Client: A phenylalanine on one of the target's loops lies among several of this nanobody's side chains. The target is a bacterial protein, the probable chemoreceptor glutamine deamidase CheD.

Its sequence is: MSRPPLTVFLKPGELYFSAQPAVVSTLLGSCVAVTMFSRRKRIGAICHALLPSCRGEERCGERDELGGKYVECCVPMMLQELETRGVTRREIEAKVFGGADMFSVSVGGRAGVGTQNADIALKLLQEAGIRVVSQDLGGTSGRKLFFHTHTGEVFLKTLSKT

The starting nanobody is: QLQLVESGGGLVQPGGSLRLSCEASGFTSDFSEWAWYRQAPGKQRELVAFINLGGLTDYADSVKGRFTISRDNAKNTVYLQMNSLRPEDTAIYYCAKLEITLDGYFYLYWGKGTPVTVSS

Here is the predicted structure of the unmutated complex.
């Protein structure tokens, strides 16, 4: 019997990158997860971002220490990690998940917190020239996600309200 | 036992301020989001303010610029600072906590409410 695959739980605000195969799980409410995967290199990265932008933070321009917290920092950091390992942007398959508005829709049709995170993530990936190959965003239900770093597969479980 | 307890409500004149608190006990709070709702007599309960795990906030248009939600993780407490209060802010105010468990469920908990009356 071979050893079970490495399993990692990704906490809010964390970024994960590993050359070795792993299954990374995380829980999403209004936060978003972005995955990036190279099929050629069989490596991937994932973040669990809490906030869209680091505006108003004293260290906003120093992205290394704010890595997983802000969508606007996560995307460049994951790109840099993959590009350092010889991955080209054209080959990256990105996926985006989360962004639920779990406490009710806003009166008057205004976008909620979850929608803001999702919109910024998609915008940044588009501006970086990275193809988004799938997404599961918005709604009123949370998600549990399992990202397989060696295949790029993401499995989702919709969380029930109780 | 799991409880949410609001405090800080009361009677205040128009233009005045109140600070509501909601303390949670018996929760693990690693994956929690908070909201304040209010319900005026004869009306539906409405969302007033929201704060996510990372501190991102949003507000109903009717209170934006006057109300501020904040959280203190060490005290497992959420606050609502209400400034420039108006008679239409009169309602019972409820805190709500969404907890997401590691086994794949989330639970929405409500406090019992604290009344706020804005009147001359």
């Amino acid at each position: 019997m071979s050893r079970p695959p490495l399993t990692v739980f990704l906490k809010p605000g964390e970024l994960y990158f590993s050359a070795q195969p792993a299954v990374v799980s995380t829980l999403l409410g209004s936060c978003v997860a972005v995955t990036m995967f190279s099929r050629r290199k069989r490596i991937g990265a994932i973040c669990h971002a809490l906030l869209p932008s680091c505006r108003g933070e004293e260290r906003c321009g120093e992205r290394d220490e704010l890595g997983g917290k802000y969508v606007e920092c996560c995307v460049p950091m994951m790109l840099q990690e993959l590009e350092t390992r010889g991955v080209t942007r054209r080959e990256i398959e990105a996926k985006v998940f989360g962004g639920a508005d779990m406490f009710s829709v806003s009166v008057g049709g205004r976008a909620g917190v979850g929608t803001q995170n999702a919109d910024i993530a998609l915008k940044l990936l588009q501006e970086a020239g990275i193809r988004v190959v799938s997404q599961d965003l918005g709604g009123t239900s949370g998600r549990k996600l399992f990202f397989h770093t060696h295949t790029g597969e993401v499995f989702l479980k919709t969380l029930s309200k109780t | 036992q799991l409880q949410l307890v609001e405090s800080g409500g009361g009677l205040v004149q128009p233009g005045g301020s109140l600070r509501l608190s909601c303390e949670a006990s018996g929760f693990t709070s690693d994956f929690s989001e908070w909201a304040w709702y209010r319900q005026a007599p004869g009306k539906q309960r409405e969302l007033v303010a929201f704060i996510n795990l990372g501190g991102l906030t949003d507000y109903a248009d009717s209170v934006k610029g006057r109300f501020t939600i904040s959280r203190d993780n060490a005290k497992n407490t959420v606050y609502l600072q209400m400034n420039s209060l108006r008679p239409e802010d009169t309602a019972i105010y409820y805190c709500a906590k969404l907890e997401i468990t590691l086994d794949g469920y989330f639970y929405l908990y409500w406090g019992k409410g604290t009344p706020v009356t804005v009147s001359s």

How do they meet?

Consultant: That residue is target F103, numbering sequentially along each chain rather than by an antibody scheme. Binder E33, A35, Y37, F50, L98 and L108 surround it, while binder E33 and N52 hydrogen-bond to target S30. All structures and changes in binding here are computed predictions, not measurements. Each design modifies the best so far, the working design.

Client: What does F to N at position 31 do?

Consultant: Predicted binding stays about the same, so the working design stands. In CDR1, F31 rests against target F9 and P12, whereas asparagine only grazes target P12 and L27. The ring's packing seems dispensable here.

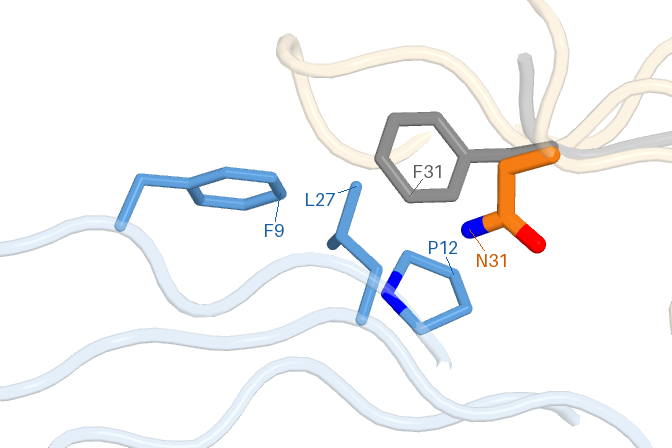
F to N at position 31, with the old side chain gray, the new one orange and target F9, P12 and L27 blue. In every panel, a dashed line is a polar contact in that particular model; the discussion ignores those that don't recur across predictions.

Client: And A to M at position 35?

Consultant: That design is predicted to bind more weakly. The CDR1 alanine touches target F103, and methionine may be too long for the space. The variant cannot be placed reliably, so crowding is only an inference.

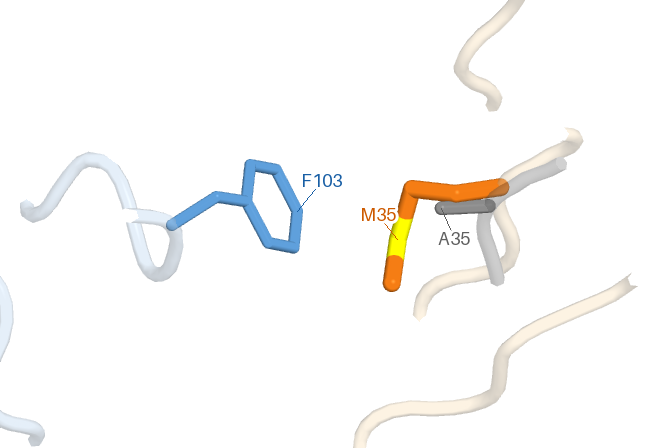
A to M at position 35, beside target F103.

Client: What about L to T at position 53 with G to M at position 104?

Consultant: Together they are predicted to bind worse. Binder L53, in CDR2, lies against target P12 and L50, while G104, in CDR3, brushes target L159. Lost hydrophobic surface or lost glycine flexibility could matter, but the new arrangement is uncertain and neither swap is isolated.

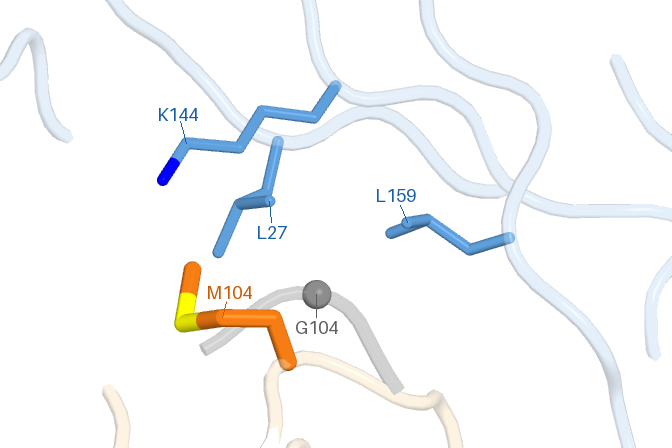
G to M at position 104, with target L27, K144 and L159.

Client: How about T to I at position 101 plus F to D at position 106?

Consultant: Weaker binding is predicted. In CDR3, T101 hardly reaches target L27, but F106 contacts target M102, G142, L159 and K161. A carboxylate probably suits that largely nonpolar patch poorly, though there is no dependable model of the variant and either swap could contribute.

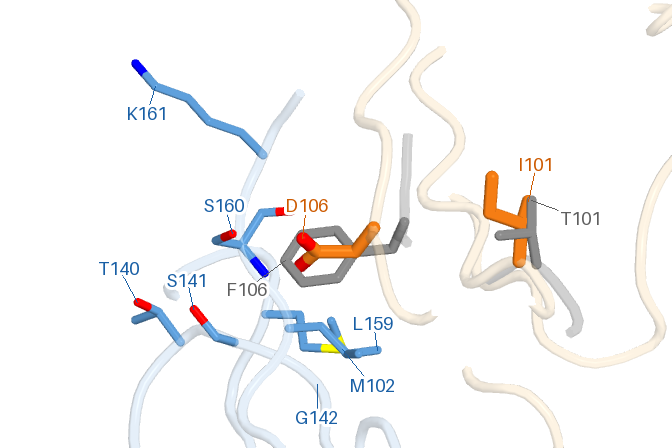
F to D at position 106 and T to I at position 101, with target M102, G142, L159 and K161.

Client: What happens with I to F at position 100?

Consultant: It is predicted to bind far more tightly and becomes the working design. This CDR3 isoleucine touches target L27, whereas phenylalanine reaches target G29, M102 and L159, so the broad ring plausibly fills a space between target loops. Binder Y105 also gains contact with target S160 and T162, although the losses include binder D61's salt bridge to target R110.

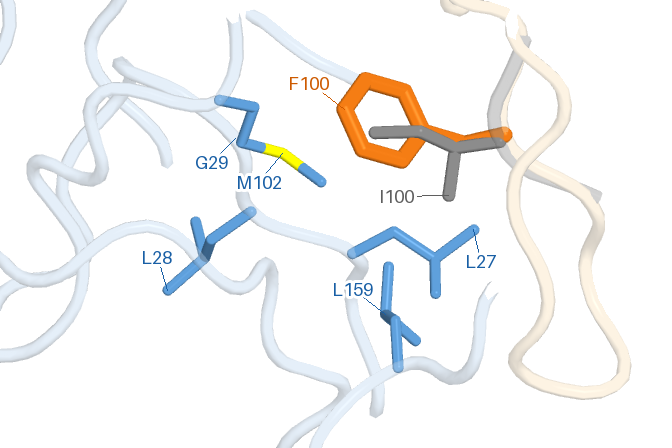
I to F at position 100, among target L27, G29, M102 and L159.

Client: And A to Y at position 35 with L to W at position 53?

Consultant: This pair is predicted to bind much worse. Binder A35 adjoins target F103, and binder L53 meets target P12. Large aromatics may overfill either spot, but without a trustworthy placement the cause stays open.

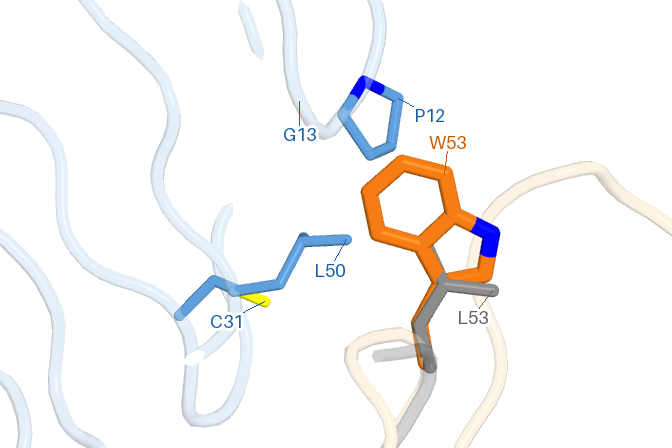
L to W at position 53, laid onto the earlier design's pose, with target P12, G13, C31 and L50.

Client: What follows from T to L at position 57?

Consultant: The design is predicted to bind more weakly. Either side chain at this CDR2 position only skims target V113. Neighbouring binder D58 loses its packing against V113, but otherwise the contacts explain little.

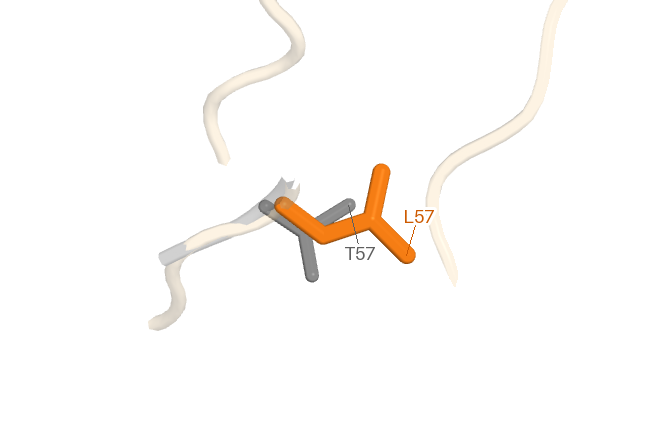
T to L at position 57, with no target residue close enough to draw.

Client: What about L to A at position 56?

Consultant: Tighter binding is predicted, and the swap is carried forward. In CDR2, leucine touches target L51, P52 and V113, while alanine keeps only V113. Meanwhile binder F50 and D58 gain contact with target V105, and D58 reaches target G112 but loses its salt bridge to target R110. A smaller residue may let the loop settle more comfortably.

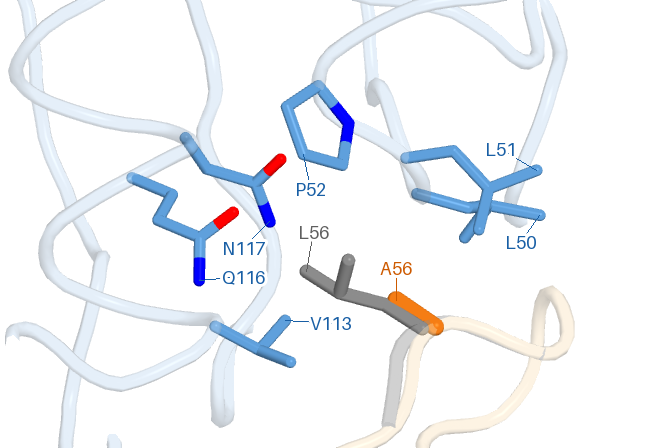
L to A at position 56, near target L51, P52 and V113.

Client: How do F to I at position 50 and N to S at position 52 fare together?

Consultant: They are predicted to bind worse. Binder F50 touches target S30, F103, V105 and V113, and isoleucine retains only F103. Binder N52 hydrogen-bonds to target S30 and the backbone of target L50, bonds that serine lacks. Both CDR2 replacements seem too short, though their effects cannot be separated.

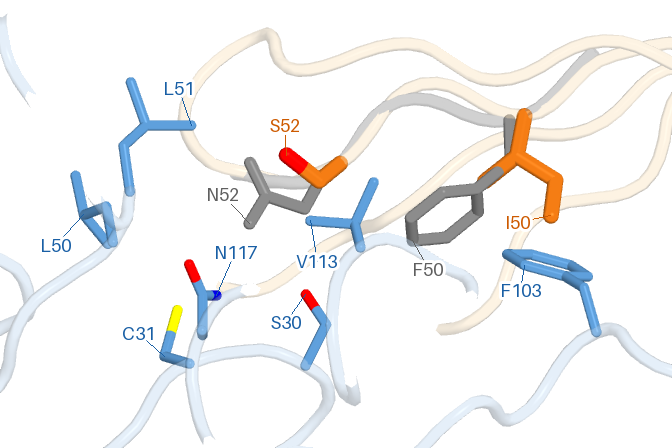
F to I at position 50 and N to S at position 52, with target S30, L50, F103 and V113.

Client: And D to V at position 58 with F to Q at position 100?

Consultant: Predicted binding is far weaker, and the variant has no reliable placement. Binder D58, in CDR2, contacts target V105 and G112 and hydrogen-bonds to the backbone of target V113. Binder F100 lies against target G29, M102 and L159. Replacing that ring with a polar amide is a plausible cost, but valine may share the blame.

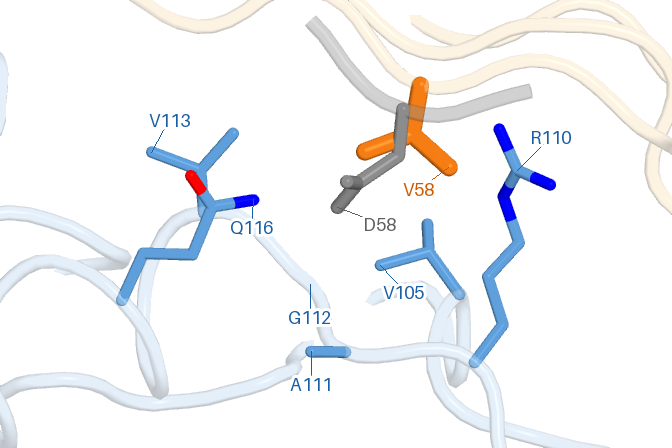
D to V at position 58, with target V105, R110, G112 and V113.

Client: What of Y to V at position 59 with A to Y at position 96?

Consultant: The combination is predicted to bind much more weakly. Binder Y59, in CDR2, has no consistent target contact, and valine just grazes target R110. Binder A96, in CDR3, touches target F103; tyrosine keeps that and adds a hydrogen bond to target M102's backbone. However, the binder shifts and its E33 loses the bonds to target S30, perhaps because added bulk displaces it.

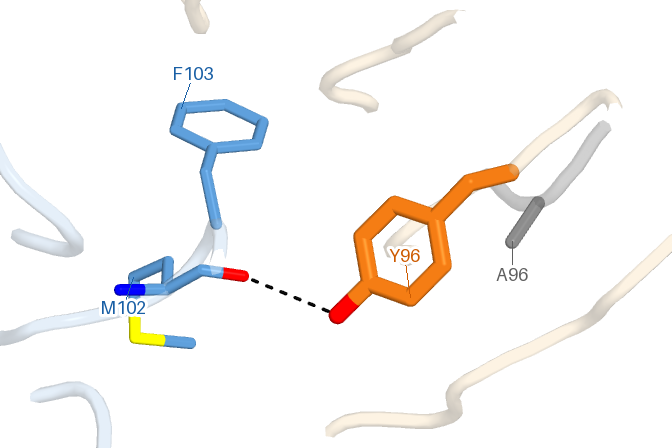
A to Y at position 96, beside target M102 and F103.

Client: What does Y to R at position 105 do?

Consultant: It is predicted to bind worse. The CDR3 tyrosine lies along target S160 and T162, while arginine retains only T162, so a ring may fit the target's tail better. Binder D58 regains its salt bridge to target R110 but loses its bond to target V113.

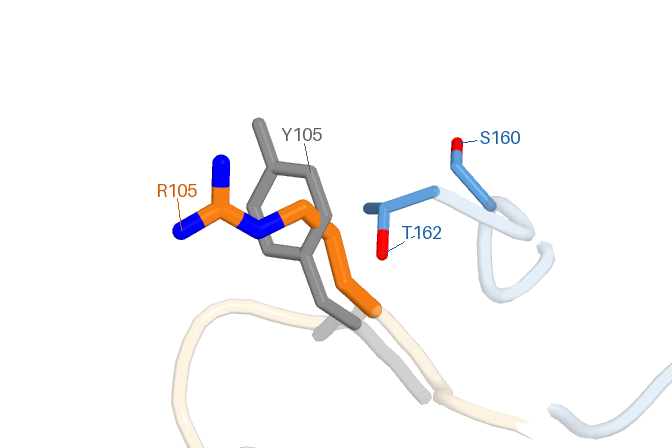
Y to R at position 105, with target S160 and T162.

Client: And F to V at position 106?

Consultant: Binding is predicted to be essentially unchanged, and the working design keeps phenylalanine. Valine gives up target S160 but still touches target M102, L159 and K161 and keeps backbone bonding to target T162. A smaller hydrophobic residue apparently suffices.

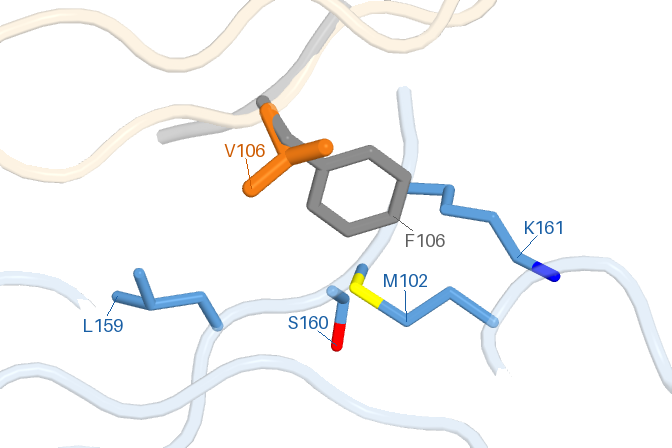
F to V at position 106, with target M102, L159, S160 and K161.

Client: What about F to N there?

Consultant: That design is predicted to bind more weakly. Asparagine preserves the backbone bonds to target S160 and T162 but loses target M102, which both phenylalanine and valine touch. This suggests that nonpolar contact with the methionine matters.

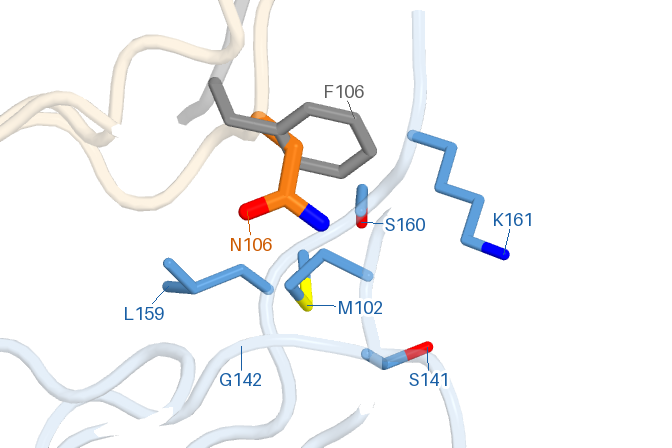
F to N at position 106, with target M102, L159, S160 and K161.

Client: How does D to P at position 58 fare?

Consultant: Far worse binding is predicted. Aspartate's contacts with target V105, G112 and V113 disappear, and binder L47 and F50 also lose target V105. Proline restricts the backbone and lacks an amide hydrogen, so it may distort this whole stretch.

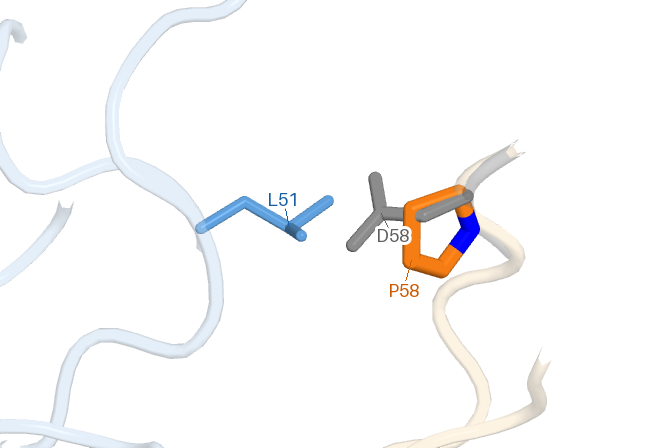
D to P at position 58, with the old binder laid onto the new pose and target L51 drawn.

Client: And A to G at position 56 with Y to E at position 107?

Consultant: This design is predicted to bind better, and both swaps join the working design. Alanine rests against target V113, whereas glycine only brushes target L51 and V113. In CDR3, glutamate keeps tyrosine's contact with target T162 and adds a hydrogen bond to it. That bond or a more flexible CDR2 could help, but neither swap can be credited alone.

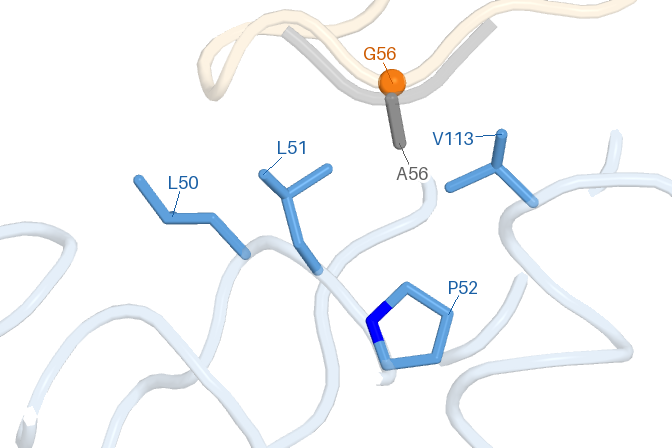
A to G at position 56, near target L50, L51, P52 and V113.

Client: What happens with E to N at position 33?

Consultant: It is predicted to bind far more weakly. The CDR1 glutamate hydrogen-bonds to both the side chain and backbone of target S30. Asparagine loses those bonds and touches target F103 instead. Shorter and uncharged, it probably cannot replace the carboxylate's hold on that loop.

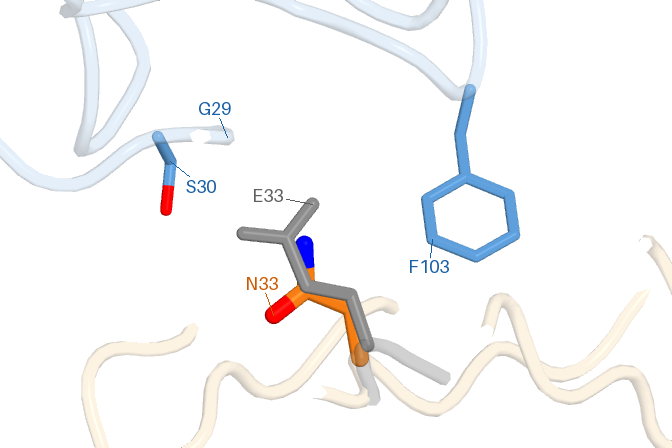
E to N at position 33, with target G29, S30 and F103.

Client: And D to T at position 58?

Consultant: Predicted binding is about level, so aspartate stays. Threonine keeps target V105 but drops target G112 and the bond to target V113, while binder F50 regains contact with V113. Neither the charge nor that bond appears essential.

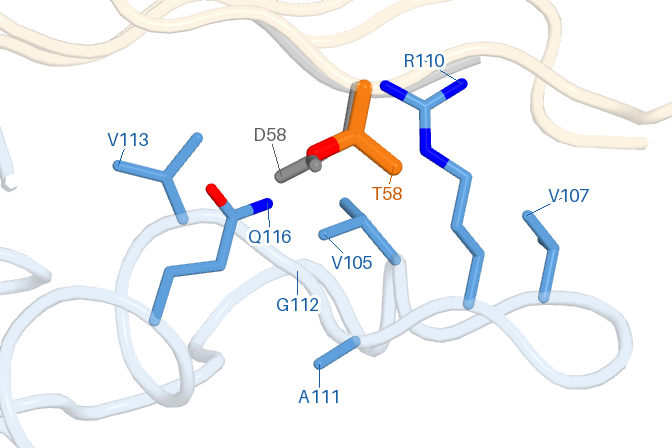
D to T at position 58, with target V105, R110, G112 and V113.

Client: Which design comes out best overall?

Consultant: The one with I to F at position 100, L to G at position 56 and Y to E at position 107. It is predicted to bind far more tightly than the start, with a confidently modelled interface.

Its sequence is: QLQLVESGGGLVQPGGSLRLSCEASGFTSDFSEWAWYRQAPGKQRELVAFINLGGGTDYADSVKGRFTISRDNAKNTVYLQMNSLRPEDTAIYYCAKLEFTLDGYFELYWGKGTPVTVSS

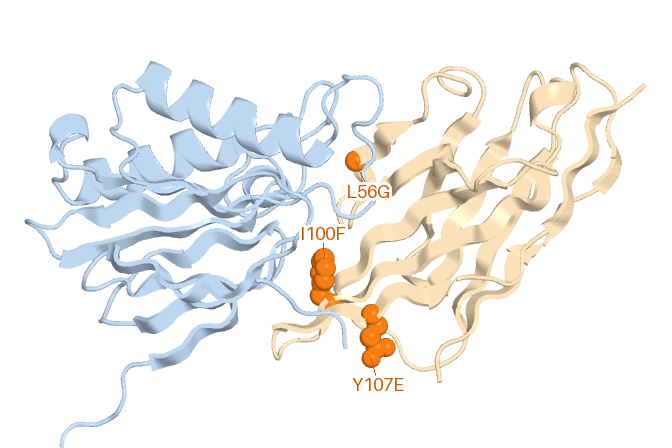
The whole final complex, with the target pale blue, the binder pale orange and side chains that differ from the start as orange spheres.

Client: So what does this target want from a binder?

Consultant: The predictions favor phenylalanine at binder position 100, reaching target G29, M102 and L159, and glutamate at binder position 33, bonded to target S30. They also favor keeping binder F50 and N52, judged only as a pair, and a small residue at binder position 35 beside target F103.

Along the target's tail, where CDR3 makes backbone hydrogen bonds, they prefer tyrosine to arginine at binder position 105 and a hydrophobic side chain at 106. Binder position 56 does better small, though glycine there is supported only together with glutamate at 107. Binder position 31 tolerates asparagine, and 58 accepts aspartate or threonine, both touching target V105.

They argue against proline at binder position 58, polar residues at 106, added bulk around target F103, and swaps that cost the hydrogen bonds to target S30.